Mutating a minibinder against a GGDEF domain-containing protein

The target comes from a GGDEF domain-containing protein of Geobacillus sp. Sah69.

Target sequence: MLHLYKLLKETKEEERLLAVYFIDLARFKNINDSLGHSVGDEVLKQMADRFRTVLDQKLFLTRAGGDEFVAVAPRVNYQFILAYVRTIQQVLARPLEIEGRELILSANIGISVFPFDGEDLNTLLGHADMALYHAKEEGKFYQFYHRTINQRLIRETILESHLHRAIEIKY

Starting binder: MSAIKKFLKKYLKKFMKELKKALKSSDDDDEDEREVLAHMALGLARLYSKYGDDDDREELEEFIDLVERFVQ

A model of the two together, with the target as the first chain:
Amino acid sequence: MLHLYKLLKETKEEERLLAVYFIDLARFKNINDSLGHSVGDEVLKQMADRFRTVLDQKLFLTRAGGDEFVAVAPRVNYQFILAYVRTIQQVLARPLEIEGRELILSANIGISVFPFDGEDLNTLLGHADMALYHAKEEGKFYQFYHRTINQRLIRETILESHLHRAIEIKY
Amino acid sequence: MSAIKKFLKKYLKKFMKELKKALKSSDDDDEDEREVLAHMALGLARLYSKYGDDDDREELEEFIDLVERFVQ
Repeated sequence: MLHLYKLLKETKEEERLLAVYFIDLARFKNINDSLGHSVGDEVLKQMADRFRTVLDQKLFLTRAGGDEFVAVAPRVNYQFILAYVRTIQQVLARPLEIEGRELILSANIGISVFPFDGEDLNTLLGHADMALYHAKEEGKFYQFYHRTINQRLIRETILESHLHRAIEIKY
Repeated sequence: MSAIKKFLKKYLKKFMKELKKALKSSDDDDEDEREVLAHMALGLARLYSKYGDDDDREELEEFIDLVERFVQ
């Protein structure tokens, strides 16, 4: 947590973006239940090692609990945000070999972006977690945190305070 | 001046310029790229509308036009 606050402070000072990825391994409980906790622990260890190897020093990676990982990418632009989604997908697409078994995992990812989805770490983490929940509900690999915006009403939603009265008068 | 408003004044024209280029050149069927760009563009437009001043209004409206075309 203290390290993550430093990353956000540095991102603000460099006038860049920061992305939070909440990653949940799908059906991890089934692996523990069917193959035992020893296999499950090895899955988490190998998956963490894969993420660290592929993502290297570009992201801060930590385990949030159970079968959840949190990756924080400081000082990014849209191209890096996209690249990290694709990299995480590639890591998951490769089968794991554990005790003579090949296991194929999937995941869901929730994403929040500073400053659009929050201005502090706790808000960004909470919003990424909410995005993860919705990705799982909708069966999507990943989802950004987003307030519901009707795309047909984008202009009205964004500019409402500046144009509202003029529209009402012209009935 | 609030911290987020200072952030916008330093970043707004740079981010808007970069996103305008990306939105115009993102002319493929890459759903992931479009999803990321849409999120970024909508987020920037929202912050600019919320925290920008009147001097920025015409530029904001031009950007919103581009975003609306992109997400449709």

Every structure and outcome here is a computed prediction, not a measurement.

Problem: How would Val36 to Ala, in the binder's second helix, change its engagement with the target?

Solution: Predicted engagement is about unchanged, so valine stays. Alanine still meets the target's Tyr78, Leu82 and Phe144, though it no longer reaches Ile81.

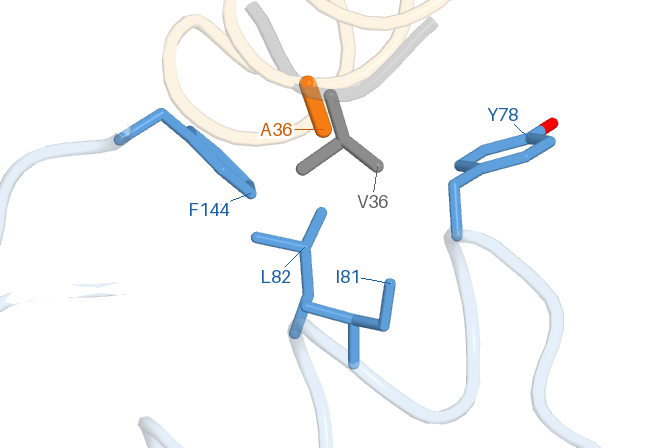
Val36 to Ala beside target Tyr78, Ile81, Leu82 and Phe144, with the old side chain gray, the new orange and target residues blue. Each close-up shows one of several predicted models, with close polar atoms joined by dashes; only those that persist from model to model count as bonds in the text.

Problem: Would His39 to Val, in the same helix, bind better or worse than the running best?

Solution: Far worse, in the prediction, so histidine stays. It hydrogen-bonds to target Asp117 and rests against Phe144, while the variant cannot be placed reliably. Valine has neither a ring nor a polar group, which probably explains the loss.

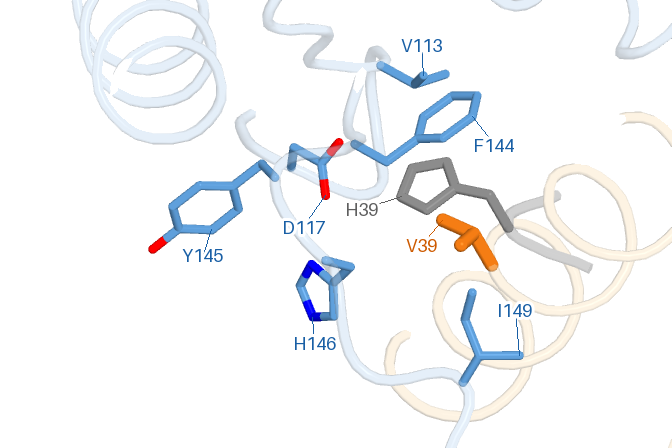
His39 to Val near target Asp117, Phe144 and Tyr145.

Problem: Is Ile64 to Gln, in the third helix, worse at binding than the running best?

Solution: No, it is predicted to be equivalent, and isoleucine remains. Glutamine gives up packing against target Arg155, Ile158 and Leu159, and binder Asp65 loses its salt bridge to Arg155. These contacts appear dispensable here.

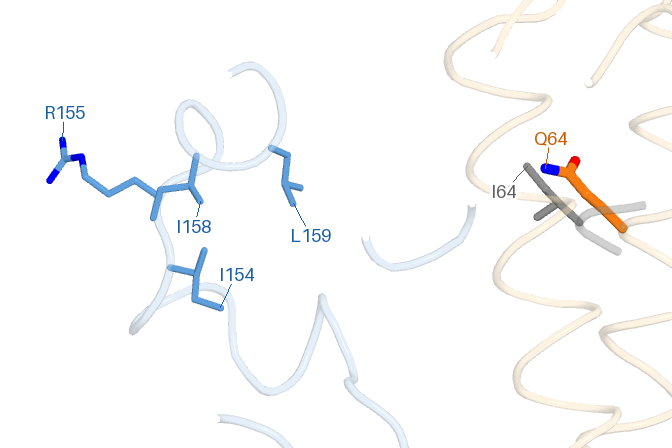
Ile64 to Gln near target Arg155, Ile158 and Leu159.

Problem: How do Phe7 to Val, in the first helix, and Asp30 to Ile, in the following loop, affect recognition?

Solution: Modelled recognition suffers, and both are dropped. Valine keeps the contact with target Pro115 and adds Glu15, but uncharged isoleucine forfeits the salt bridge to target Arg86. Binder Lys10 also loses its bridge to Glu15. Lost charge pairing may matter, though neither mutation is tested alone.

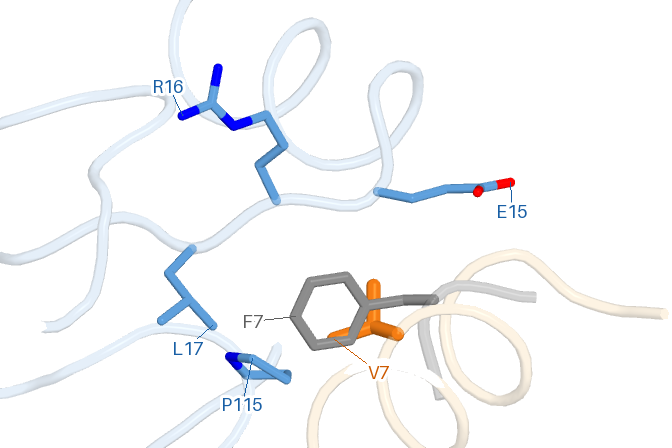
Phe7 to Val near target Glu15 and Pro115, with the old binder overlaid on the new pose.

Problem: Are Phe15 to Tyr, in the first helix, and Leu42 to Tyr, in the second, bad news for binding?

Solution: No, predicted binding rises, and both enter the running best. Tyr42 lies against target Ile154, as the leucine does. Tyr15 only grazes target Leu17 and Tyr78, where phenylalanine packs against Leu17, and binder Glu18 gains a hydrogen bond to Tyr78. That bond may help, but the credit cannot be divided between the mutations.

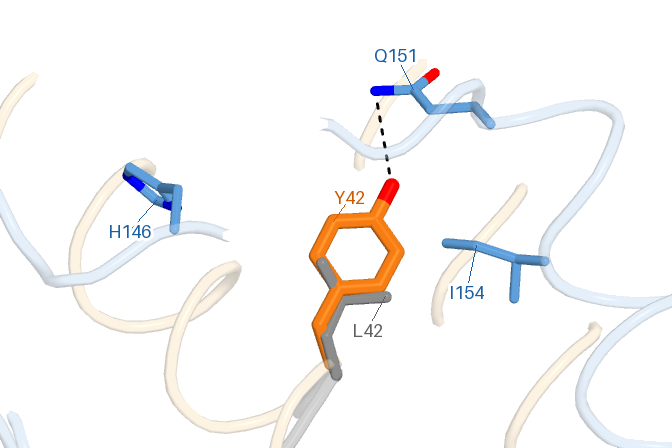
Leu42 to Tyr near target His146, Gln151 and Ile154.

Problem: Say we put Asp32 to Tyr into the second helix. Gain, loss, or no real change?

Solution: A predicted loss, so aspartate stays. It forms a salt bridge with target Arg86 and a hydrogen bond with Tyr142. Tyrosine trades these for broader packing and a hydrogen bond to target Gln89, which apparently cannot replace an acid beside the arginine.

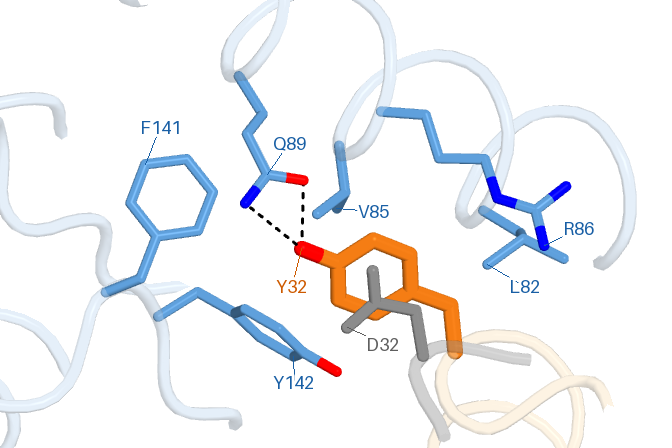
Asp32 to Tyr near target Arg86, Gln89 and Tyr142.

Problem: How would Glu33 to Gln, one residue along, change engagement?

Solution: It weakens computed engagement and is discarded. The side chain loses its charge and moves from target Tyr78 to Leu82, a shift that does not clearly explain the result.

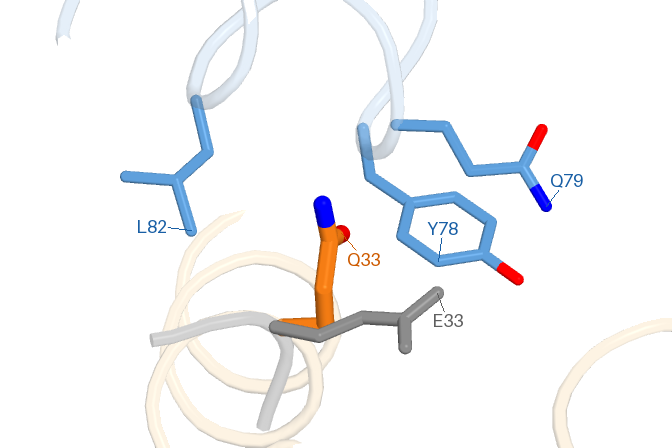
Glu33 to Gln near target Tyr78, Gln79 and Leu82.

Problem: Would Ala45 to Leu, later in the second helix, bind better or worse than the running best?

Solution: Better, by prediction, and leucine is carried forward. Alanine skims target Ile158, while leucine lightly touches both Ile154 and Ile158. Elsewhere, binder Phe7 and Tyr15 gain contact with target Phe116. A larger nonpolar group plausibly suits the two isoleucines, though the benefit may be indirect.

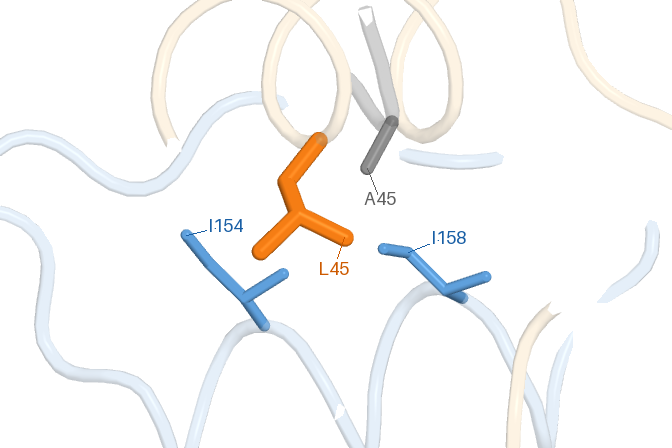
Ala45 to Leu near target Ile154 and Ile158.

Problem: Is Gly43 to Met, in the same helix, worse at binding than the running best?

Solution: Yes, it is predicted to be far worse, so glycine stays. Glycine hardly meets target Phe116, whereas methionine presses against Phe116 and His146. Binder His39 gains a bond to the His146 backbone but loses the one to target Asp117, suggesting that the added bulk disturbs an important neighbour.

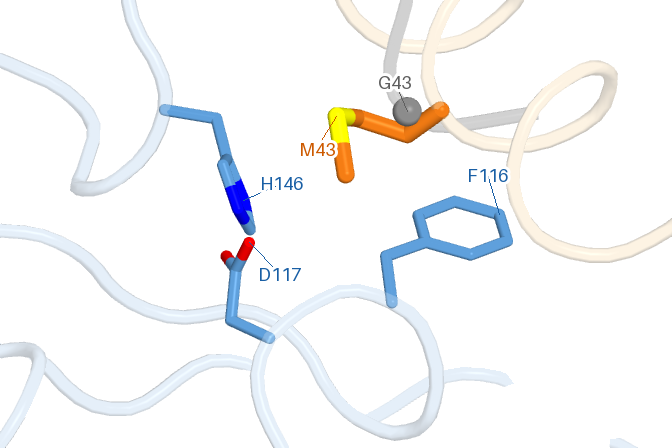
Gly43 to Met near target Phe116, Asp117 and His146.

Problem: What does Val36 to Ala do to recognition when made in the present running best?

Solution: Predicted recognition improves, and alanine is kept. Both side chains contact target Tyr78, Leu82 and Phe144. Binder Glu33 gains contact with Leu82, while binder Asp32 loses its salt bridge to target Arg86. Unlike in the first step, valine already falls short of target Ile81, so shrinking it may cost less, although the contacts leave the gain itself unexplained.

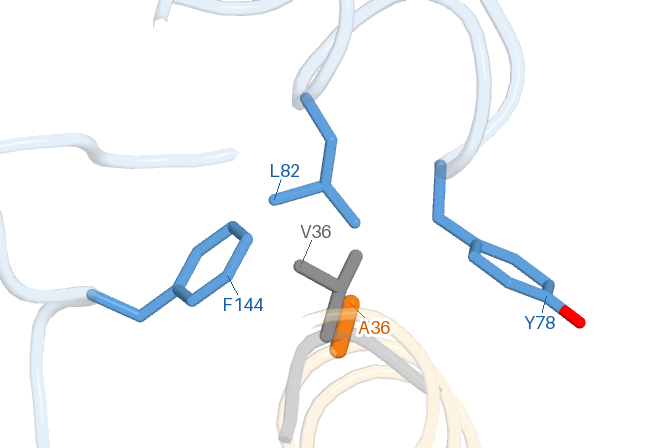
Val36 to Ala near target Tyr78, Leu82 and Phe144.

Problem: Is Gly43 to Met, paired with Leu45 to Thr, bad news for binding?

Solution: Yes, modelled binding suffers, and neither is kept. Methionine again lies against target Phe116 and His146, threonine exchanges leucine's packing against target Ile158 for a faint touch on Thr157, and the binder shifts. Crowding and lost nonpolar contact could both contribute.

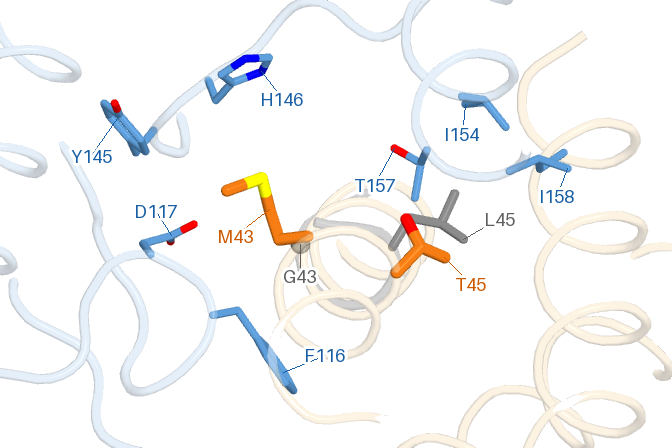
Gly43 to Met and Leu45 to Thr near target Phe116, His146, Thr157 and Ile158.

Problem: Say we combine Glu18 to Gln, in the first helix, with Met40 to Lys, in the second. Gain, loss, or no real change?

Solution: A large predicted loss, with no dependable placement of the binder, so both are dropped. Glu18 hydrogen-bonds to target Tyr78, and Met40 nestles among target Tyr78, Val113, Phe116 and Phe144. Burying lysine's charge there is a likely cause, but this step does not isolate it.

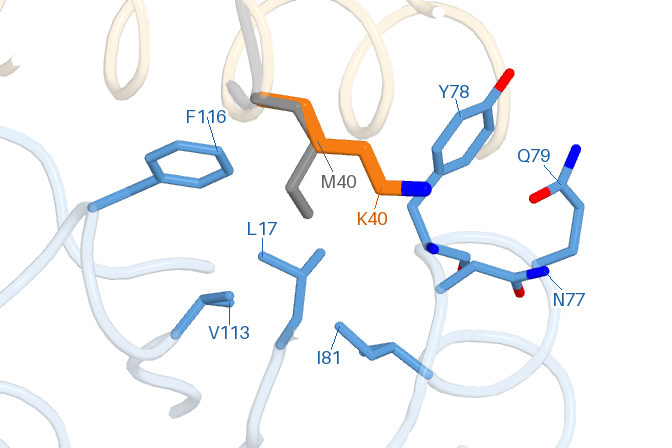
Met40 to Lys near target Tyr78, Val113 and Phe116, with the variant overlaid on the earlier pose.

Problem: How would Tyr11 to Ala, in the first helix, and Val71 to Leu, in the third, change engagement?

Solution: They weaken predicted engagement and are set aside. Alanine loses tyrosine's hydrogen bond to the target's Glu15 backbone and its packing against Leu17. Residue 71 only brushes target Gln151 either way, making the missing tyrosine the likelier cause.

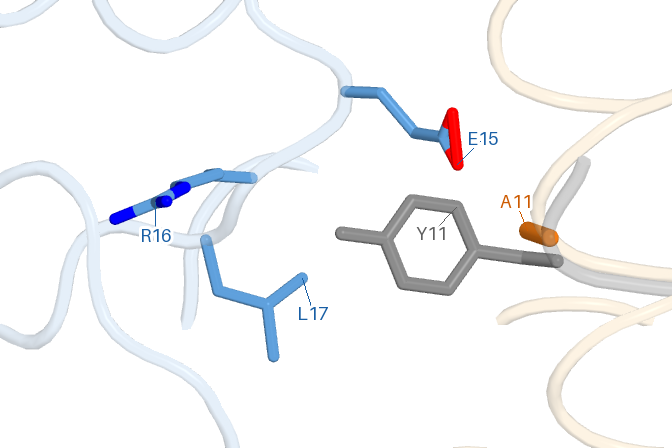
Tyr11 to Ala near target Glu15, Arg16 and Leu17.

Problem: Would Tyr42 to Phe with Gly52 to Val, in the loop after the second helix, bind better or worse?

Solution: Neither; predicted binding is about the same, and the running best stands. Phenylalanine lacks the hydroxyl that bonds to target Gln151, but adds His146, Leu153 and Thr157 to its contacts with Ile149 and Ile154. Valine swaps a backbone hydrogen bond to target Arg165 for packing against Leu163. The binder shifts, and the trades may cancel.

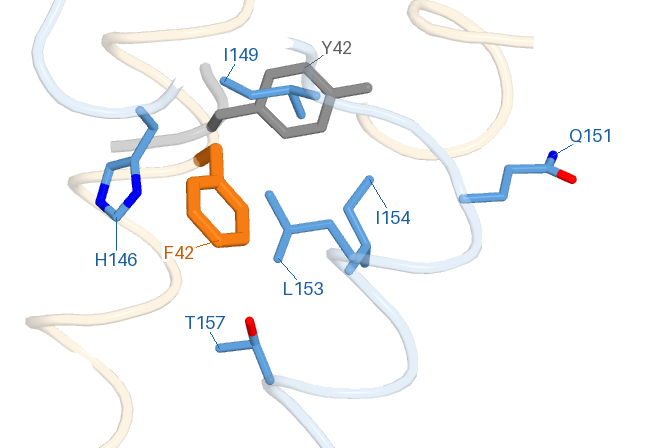
Tyr42 to Phe near target Ile149, Gln151 and Ile154.

Problem: Is Tyr48 to His, late in the second helix, worse at binding than the running best?

Solution: No, it is computed to be equivalent, and tyrosine remains. Either ring only grazes target His162, which suggests a peripheral position.

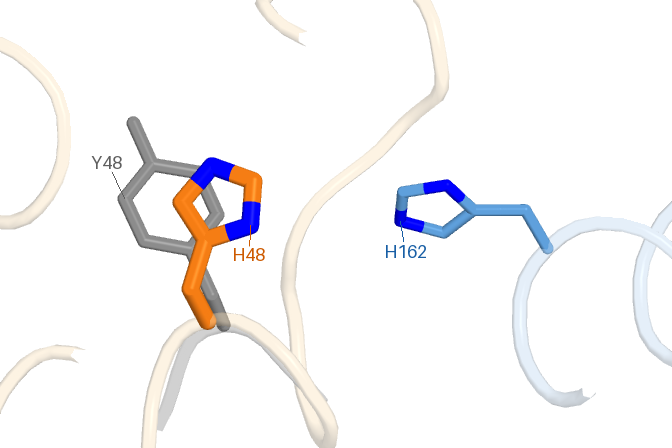
Tyr48 to His near target His162.

The best design overall carries Phe15 to Tyr, Val36 to Ala, Leu42 to Tyr and Ala45 to Leu. It is predicted to bind far better than the starting binder, with a confidently modelled interface.

Final binder: MSAIKKFLKKYLKKYMKELKKALKSSDDDDEDEREALAHMAYGLLRLYSKYGDDDDREELEEFIDLVERFVQ

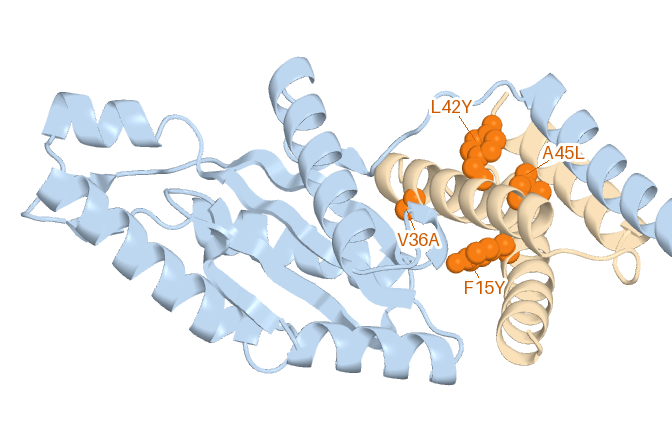
The final complex, with the target pale blue, the binder pale orange and the mutated side chains as orange spheres.

The predictions favor an interface built around the binder's second helix. His39 supplies a hydrogen-bonding ring for target Asp117 and Phe144, nonpolar Met40 sits among the target's aromatic residues, and small side chains suit positions 36 and 43. Leucine is favored at 45, facing target Ile158, and either tyrosine or phenylalanine appears acceptable at 42.

They also favor keeping the binder's acids at 32 and 33. On the weaker evidence of paired mutations, they support Asp30 opposite target Arg86, Glu18 opposite target Tyr78, and aromatic rings at binder positions 7, 11 and 15. Positions 48 and 64 tolerate the replacements tried. The changes to avoid are bulk at 43, loss of the histidine at 39, removal of those acids and, probably, a charge at 40.